# Editing a nanobody against a DUF4440 domain-containing protein

The target, a DUF4440 domain-containing protein from Alphaproteobacteria: MRSTGARDHEELKRLNARINDAENRGDRVFLAAVLAPKFAFQRADPERTVDDAGTFLQKVAPGGERTIRVLKPIQLFNDRALVQCIVTQGGRDYHNLRLFVRRDEEWKLLAWANEPH

The starting nanobody, numbered sequentially along its chain: QVQLQESGGGLVQTGGSLRLSCKASGRTYSIVAMAWSRQAPGKQREFVASIRGSDGSTYYSGSVKGRFTVSRDNAKETVYLQMNDLKPEDSAVYYCAALYAVRYRGSVDYTTYWGRGTQVTVSS

Computed backbone of the complex, before any changes:
């Protein structure tokens, strides 16, 4: 079934909220399910550390009360989507860039970078 | 209601191998992923490996990559963990997990079910 743009926007907004919740709860099983093959996350640290899926999942820990605001518009390009969001944690805002790819009717997170806002 | 049953744990010498299995049973929704985690005494539970149901993609923690292999028998809703070159640091209770996804009107609700665990002890 081919998704419409409006359906894709709503699905991606909900998916990003669930990723945020999973990080808060330390739900590594959910997070592993939503990562695409060859996932990469460039951290905001001075060294610009790049984590693969295993390293990202190993670092997930419950604790922080992250809140998320997904920015409009979500940019759709065929089976790719670029989502920007502001994540607030510990009184600090982080601007997040997330590239999603669609496979078998499911959006998967392929690439992620963040920076202090 | 979903139940997860792990098996295959036990005592093994350093350098040895074990194969864990976990079967999901009961009333089930679509399983979208299965995973293994472990917990040693006094430590937090840590991710070990997972396998996605849709395409068989696997992920491993850095501490086990190259030594452990996760696989799934879709027909039996069973996940396996082949553990090779075992080290004393691998001693822990190993827990199976299954992630279920329920789609409803463009919304997805995820639930993770956990097994009771199986003990792996690696002696020096």
């Amino acid at each position: 079934m081919r998704s419409t743009g409006a359906r894709d926007h709503e699905e991606l907004k909900r998916l990003n909220a669930r990723i945020n919740d999973a990080e808060n709860r330390g739900d590594r099983v959910f997070l592993a399910a939503v990562l695409a093959p060859k996932f990469a996350f460039q951290r905001a640290d001075p060294e610009r550390t790049v984590d693969d899926a295993g390293t990202f999942l190993q670092k997930v820990a419950p604790g922080g009360e992250r809140t998320i605001r997904v920015l409009k518009p979500i940019q759709l390009f065929n089976d790719r989507a670029l989502v920007q969001c502001i994540v607030t944690q510990g009184g600090r805002d982080y601007h997040n860039l997330r590239l999603f790819v669609r496979r078998d009717e499911e959006w998967k997170l392929l690439a992620w970078a963040n920076e202090p806002h | 209601q979903v139940q997860l049953q792990e098996s295959g744990g036990g005592l093994v010498q350093t350098g040895g191998s074990l194969r864990l299995s976990c079967k999901a049973s009961g009333r089930t929704y679509s399983i979208v992923a299965m995973a293994w985690s472990r917990q040693a005494p006094g430590k937090q539970r840590e991710f070990v490996a997972s396998i996605r149901g849709s395409d068989g993609s696997t992920y491993y923690s850095g501490s086990v990559k190259g030594r452990f292999t996760v696989s799934r028998d879709n027909a039996k809703e069973t996940v396996y963990l082949q553990m090779n070159d075992l080290k004393p640091e691998d001693s822990a209770v190993y827990y199976c997990a299954a992630l279920y996804a329920v789609r409803y009107r463009g919304s997805v609700d995820y639930t993770t079910y956990w097994g009771r665990g199986t003990q792996v002890t690696v002696s020096s």

All structures and outcomes here are predictions from a structural model, plausible but not verified by measurement.

## The CDR2 loop

How is R52->N expected to bind relative to the starting sequence?

Likely better. The binder's R52 rests against target A33 and hydrogen-bonds to the backbone of L35, but it also brings a positive charge near the target's K108. The shorter, neutral asparagine keeps the A33 contact and gives up the hydrogen bond. Relief from charge repulsion probably outweighs that loss. This variant becomes the parent sequence, the best so far and the base for further edits.

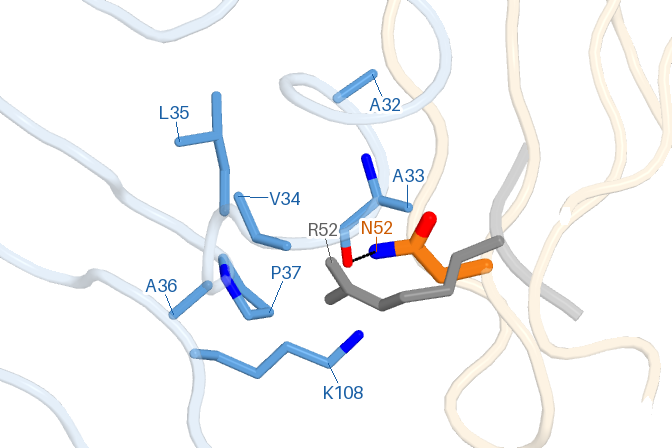
R52->N near target A33, L35 and K108, with the old side chain gray, the new one orange and target residues blue. These views use one predicted model apiece and draw its polar contacts as dashes; the text goes by what most predictions agree on, which may be fewer bonds.

What happens to predicted affinity when S54->L is introduced?

It falls sharply. The binder's S54 only grazes target D104, and with leucine the model finds no reliable placement for the nanobody. A larger, greasy side chain may be hard to accommodate beside this charged loop. The edit is dropped.

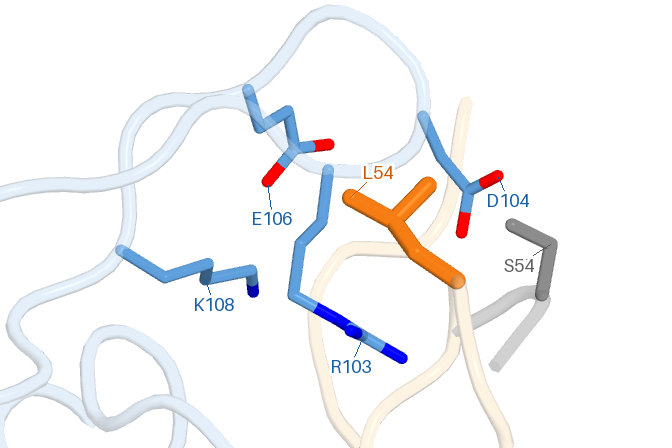
S54->L overlaid on the parent's pose, near target R103, D104, E106 and K108.

If we swap in N52->Y, is the binder predicted to hold on any differently?

Yes, far more weakly. The binder's N52 sits against target A33, whereas the tyrosine variant has no dependable bound arrangement. Flexible arginine and small asparagine both fit here, so the rigid ring may be the difficulty. N52 stays.

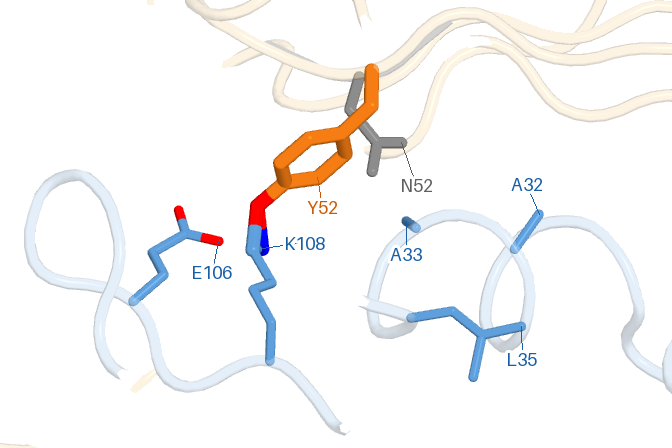
N52->Y near target A32, A33, L35, E106 and K108.

## CDR2 and CDR3 across the target's face

Is the variant with Y59->W and T112->I predicted to be the better binder?

No, it is predicted to be far worse. In the parent sequence, Y59 lies against target A32, A53 and L57 and hydrogen-bonds to the backbone of L35, while T112 skims target D27 and V29. The variant cannot be placed with confidence. Tryptophan adds bulk and isoleucine removes a hydroxyl, but either could be responsible. Neither is kept.

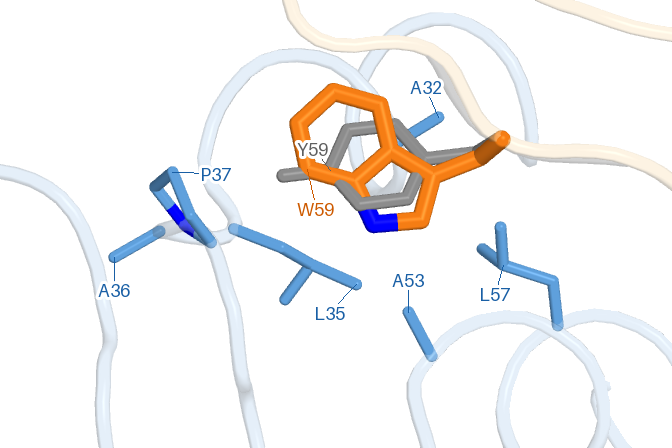
Y59->W overlaid on the parent's pose, near target A32, L35, A53 and L57.

If Y59->R and Y110->F were the only differences from the parent sequence, would predicted binding remain the same?

No, it would decrease greatly, with no convincing complex. Arginine would put a charge where the binder's Y59 meets a nonpolar patch of the target. Phenylalanine preserves the ring that Y110 sets against target F30 but lacks its hydroxyl. This round cannot separate the two effects, and both edits are discarded.

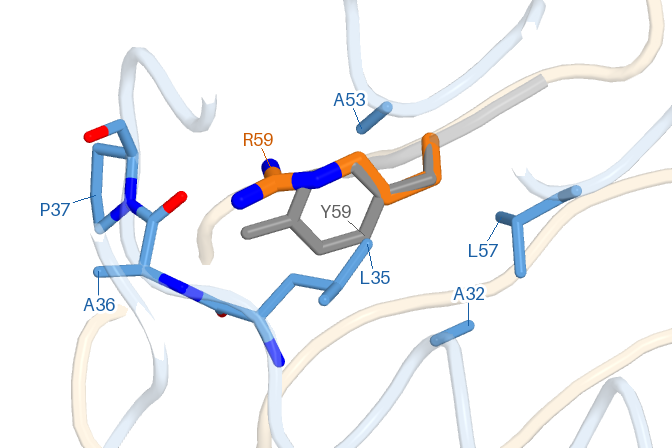
Y59->R overlaid on the parent's pose, near target A32, L35, A53 and L57.

How is S54->F expected to compare with the parent sequence?

Binding is likely much impaired. Serine's light touch on target D104 gives way to a complex the model cannot settle. Together with the leucine result, this suggests that large hydrophobic groups suit binder position 54 poorly. Serine remains.

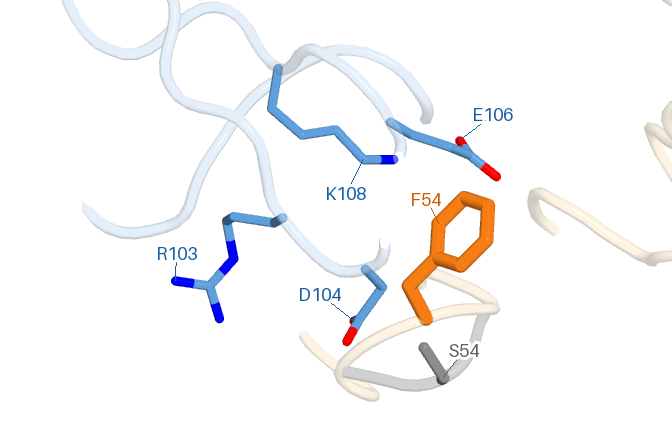
S54->F overlaid on the parent's pose, near target R103, D104, E106 and K108.

What does Y110->M do to modelled affinity?

It drops steeply, and the nanobody's position becomes uncertain. The binder's Y110 meets target F30, one aromatic residue against another. Methionine is hydrophobic but offers neither a flat ring nor a hydroxyl, and either may matter. With no accompanying edit, this round shows that the design is sensitive to losing this tyrosine, which is retained.

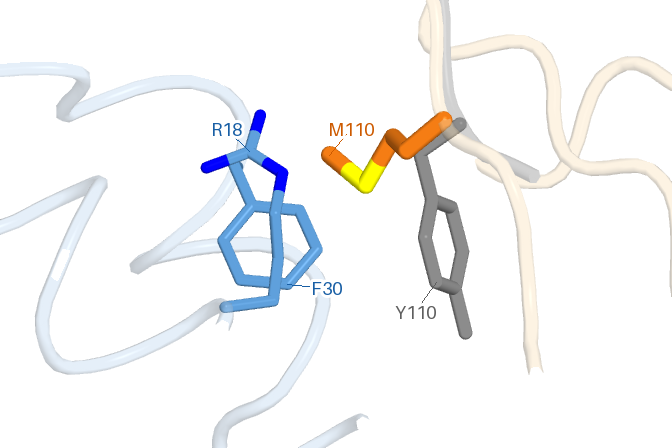
Y110->M overlaid on the parent's pose, near target R18 and F30.

If we swap in D55->L and V108->A, does the predicted hold on the target change?

Yes, it weakens. The binder's D55 forms a salt bridge with target R103, while leucine merely brushes D104. At binder position 108, valine's contact with target E11 is replaced by a backbone hydrogen bond to R18. Elsewhere, N52 gains a hydrogen bond to the backbone of target A32, and Y110 meets target R18. These gains apparently fail to offset the losses, though the cost cannot be assigned to one edit. The pair is set aside.

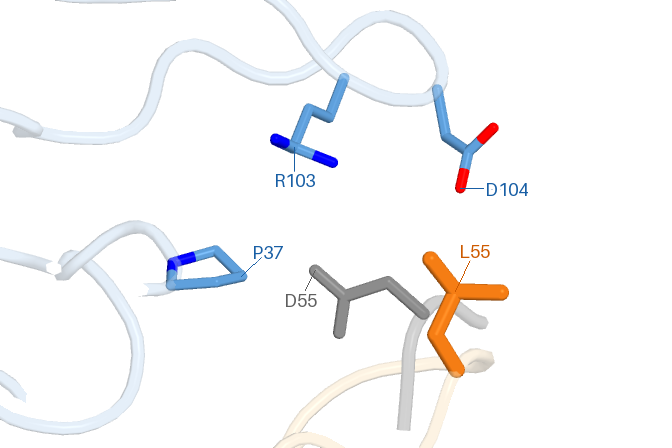
D55->L near target P37, R103 and D104.

Is the S57->A variant predicted to bind better?

No, it is predicted to be comparable. The binder's S57 hardly reaches target P37, and alanine makes no consistent contact. The hydroxyl seems to contribute little, and the parent sequence is unchanged.

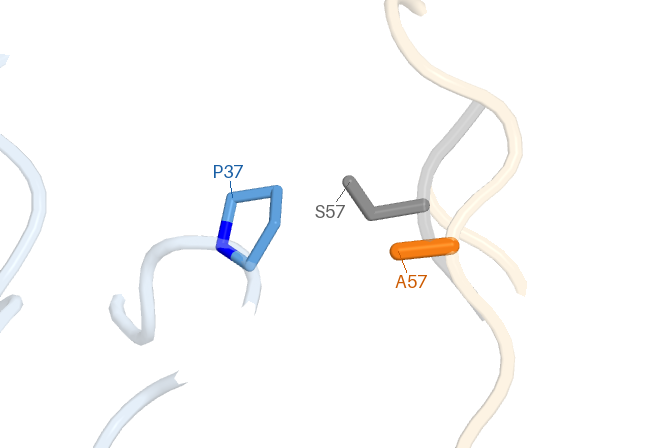
S57->A near target P37.

If Y59->T and V108->R were the only changes, would predicted binding stay the same?

No, it would increase. Threonine only skims target A32, A53 and L57 and loses tyrosine's hydrogen bond to L35. At binder position 108, valine's contact with target E11 gives way to an arginine that lies along target E106 and forms a salt bridge with it. The binder's T112 also settles against target V29, while N52 leaves target A33.

The new charge pair is a plausible source of the gain, but neither edit is tested alone. The binder evidently can do without a ring at 59 in this combination. Both edits enter the parent sequence.

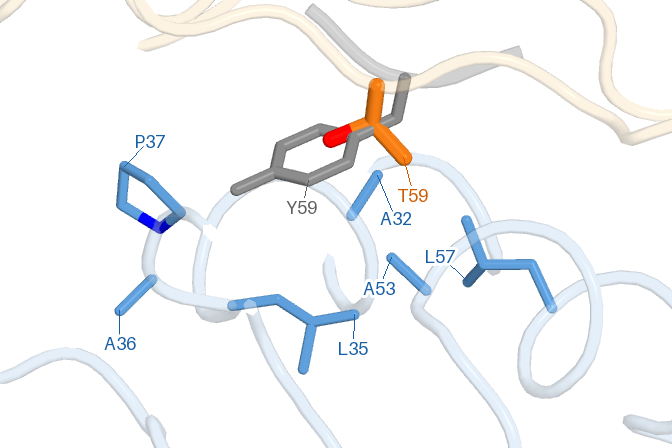
Y59->T near target A32, L35, A53 and L57.

What is the expected effect of S57->Y on binding?

Likely little or none. Tyrosine rests against target A36 and P37, where serine barely reaches P37. Since both shrinking and enlarging this side chain leave the prediction about level, binder position 57 appears to be a tolerant spot at the rim. The edit is not adopted.

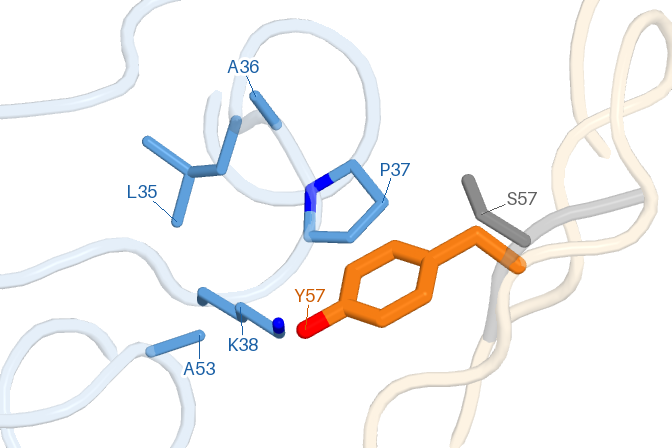
S57->Y near target A36 and P37.

## The central helix and the charged patch beside it

What happens to predicted affinity with L99->V?

It rises. In CDR3, L99 contacts target F30, whereas the shorter valine meets A33 on the same target helix. The binder's V32 now reaches target E106, its A33 meets the target's A33, and its R108 reaches target E11. An unfavorable approach of binder D55 to target D104 disappears, as does T112's contact with target V29. A smaller side chain may let the surrounding loops seat better. V99 is carried forward.

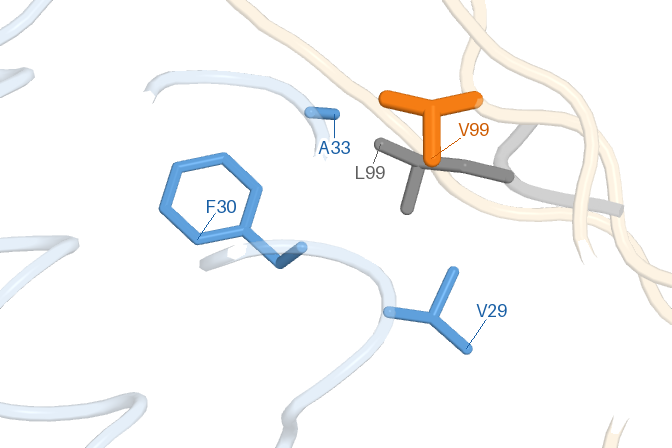
L99->V near target V29, F30 and A33.

If we swap in V32->N, is the binder expected to grip any differently?

Yes, less well. In CDR1, V32 lies against target E106. Asparagine trades that packing for hydrogen bonds to E106 and K108. Such bonds must compete with water, and they may not repay the loss of valine's compact, branched shape. The edit is left out.

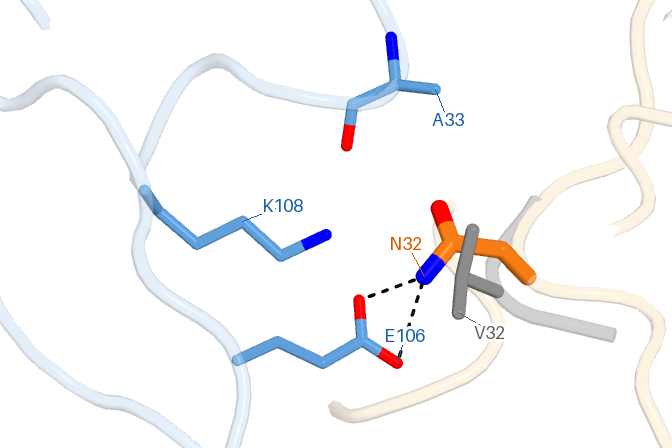
V32->N near target A33, E106 and K108.

Is A35->L predicted to make the better binder?

No, a far worse one. The binder's A35 sits against target V29, and the leucine variant yields no trustworthy bound structure. Both side chains are nonpolar, so the likely problem is size: there may be room for little more than a methyl group. Alanine stays.

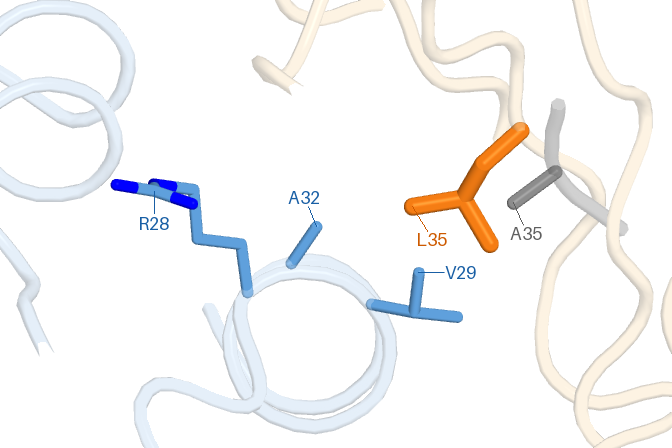
A35->L near target R28, V29 and A32.

If S54->D were the only difference from the parent sequence, would modelled binding remain the same?

Yes, roughly. Serine lightly touches target D104 and K108, while aspartate puts a negative charge near D104. Meanwhile the binder's R103 gains a salt bridge with target E11, and its S107 meets target R14, perhaps offsetting the repulsion. Set beside leucine and phenylalanine in an earlier parent sequence, this suggests that being small and polar matters more here than charge. S54 is retained.

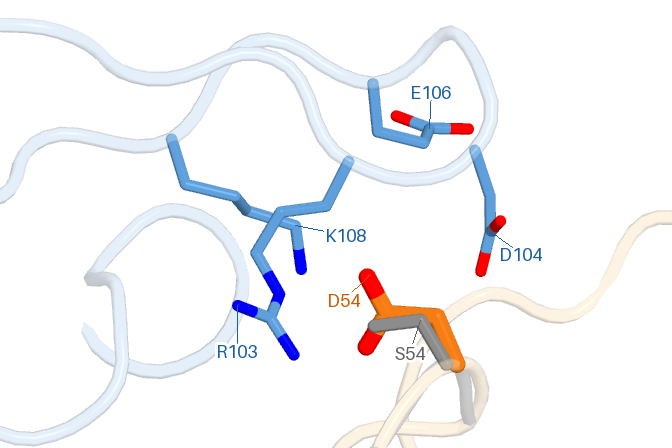
S54->D near target R103, D104, E106 and K108.

How is A97->N expected to fare against the parent sequence?

Binding is likely impaired. At the base of CDR3, both alanine and asparagine contact target V29. With asparagine, however, the binder's W114 loses V29 and Y110 loses a backbone hydrogen bond to target R18, although T112 regains V29. A larger, polar group against this hydrophobic residue probably displaces its neighbors. A97 remains.

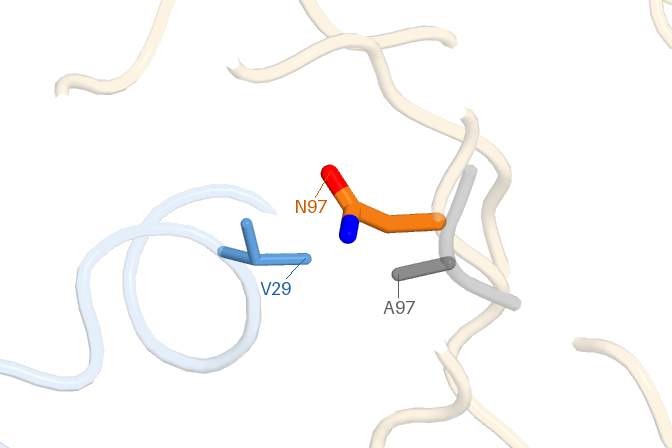
A97->N near target V29.

What happens to computed affinity when V32->T is introduced?

It rises. Threonine keeps valine's contact with target E106, adds a hydrogen bond to it and also meets target A33. The binder's Y110 gains a hydrogen bond to E106 too. Asparagine also offers hydrogen bonds but fares worse, so threonine's advantage probably lies in adding a hydroxyl while preserving valine's branched shape. T32 joins the parent sequence.

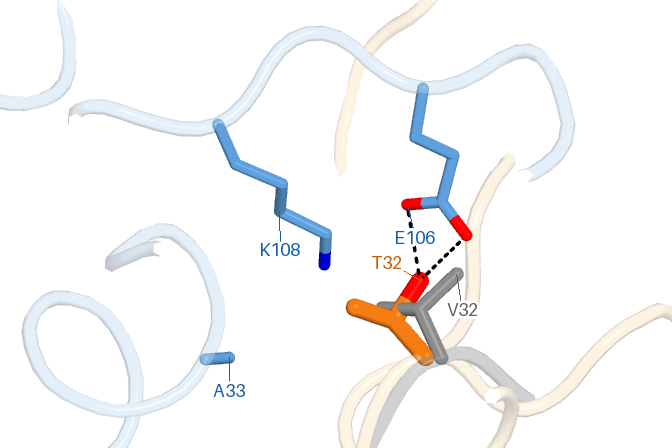
V32->T near target A33, E106 and K108.

If we swap in D55->L alone, is the binder predicted to hold on any differently?

Not really. Aspartate's salt bridge with target R103 is replaced by leucine lying against R103 and P37, and the binder's S57 also settles against P37. Nonpolar contact seems to compensate for the charge pair. This hints that V108->A caused the earlier paired loss, although the parent sequence has since changed. D55 is kept.

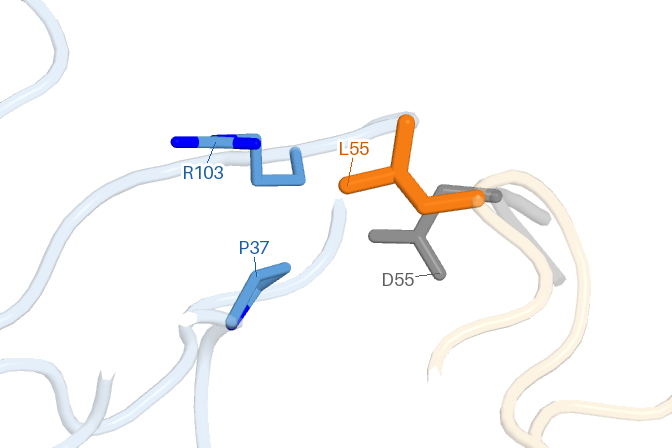
D55->L near target P37 and R103.

## The resulting interface

The best design carries V32->T, R52->N, Y59->T, L99->V and V108->R. It is predicted to bind far better than the starting nanobody, and its interface is modelled with confidence.

Its sequence: QVQLQESGGGLVQTGGSLRLSCKASGRTYSITAMAWSRQAPGKQREFVASINGSDGSTTYSGSVKGRFTVSRDNAKETVYLQMNDLKPEDSAVYYCAAVYAVRYRGSRDYTTYWGRGTQVTVSS

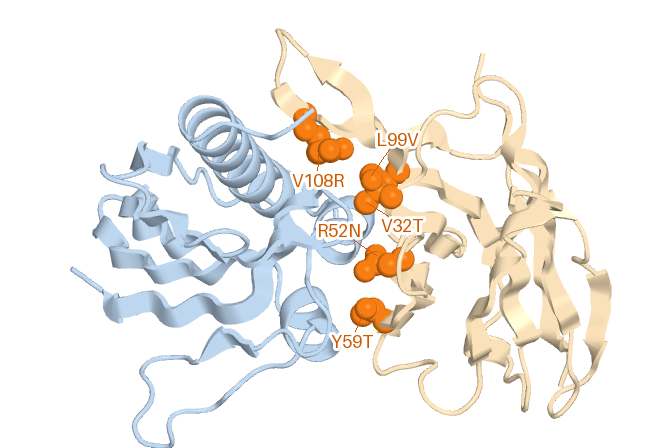
The final complex, with the target pale blue, the binder pale orange and side chains that differ from the start as orange spheres.

What does this target want from a binder?

Against the target helix bearing V29, F30 and A33, the predictions favor compact nonpolar side chains: alanine at binder positions 35 and 97, and valine at 99. The framework residues F47 and W114 also cover target V29, though neither is varied. They also favor keeping the binder's Y110, which meets target F30, hydrogen-bonds to E106 and binds R18 through its backbone.

Around that core, the predictions favor polar groups matched to the target's charges. The binder's T32 combines packing with a hydrogen bond to target E106. Its R108, adopted together with T59, ends up in a salt bridge with target E11 and in contact with E105 and E106, while the unedited D109 pairs with target R18. In CDR2, neutral asparagine suits position 52 and a small polar residue suits 54, whereas 55 and 57 tolerate the substitutions tried.

The predictions argue against arginine or tyrosine at binder position 52, large hydrophobic groups at 54, leucine at 35, methionine at 110 and asparagine at 32 or 97. Throughout, an added contact appears worthwhile only when the side chain also fits its space.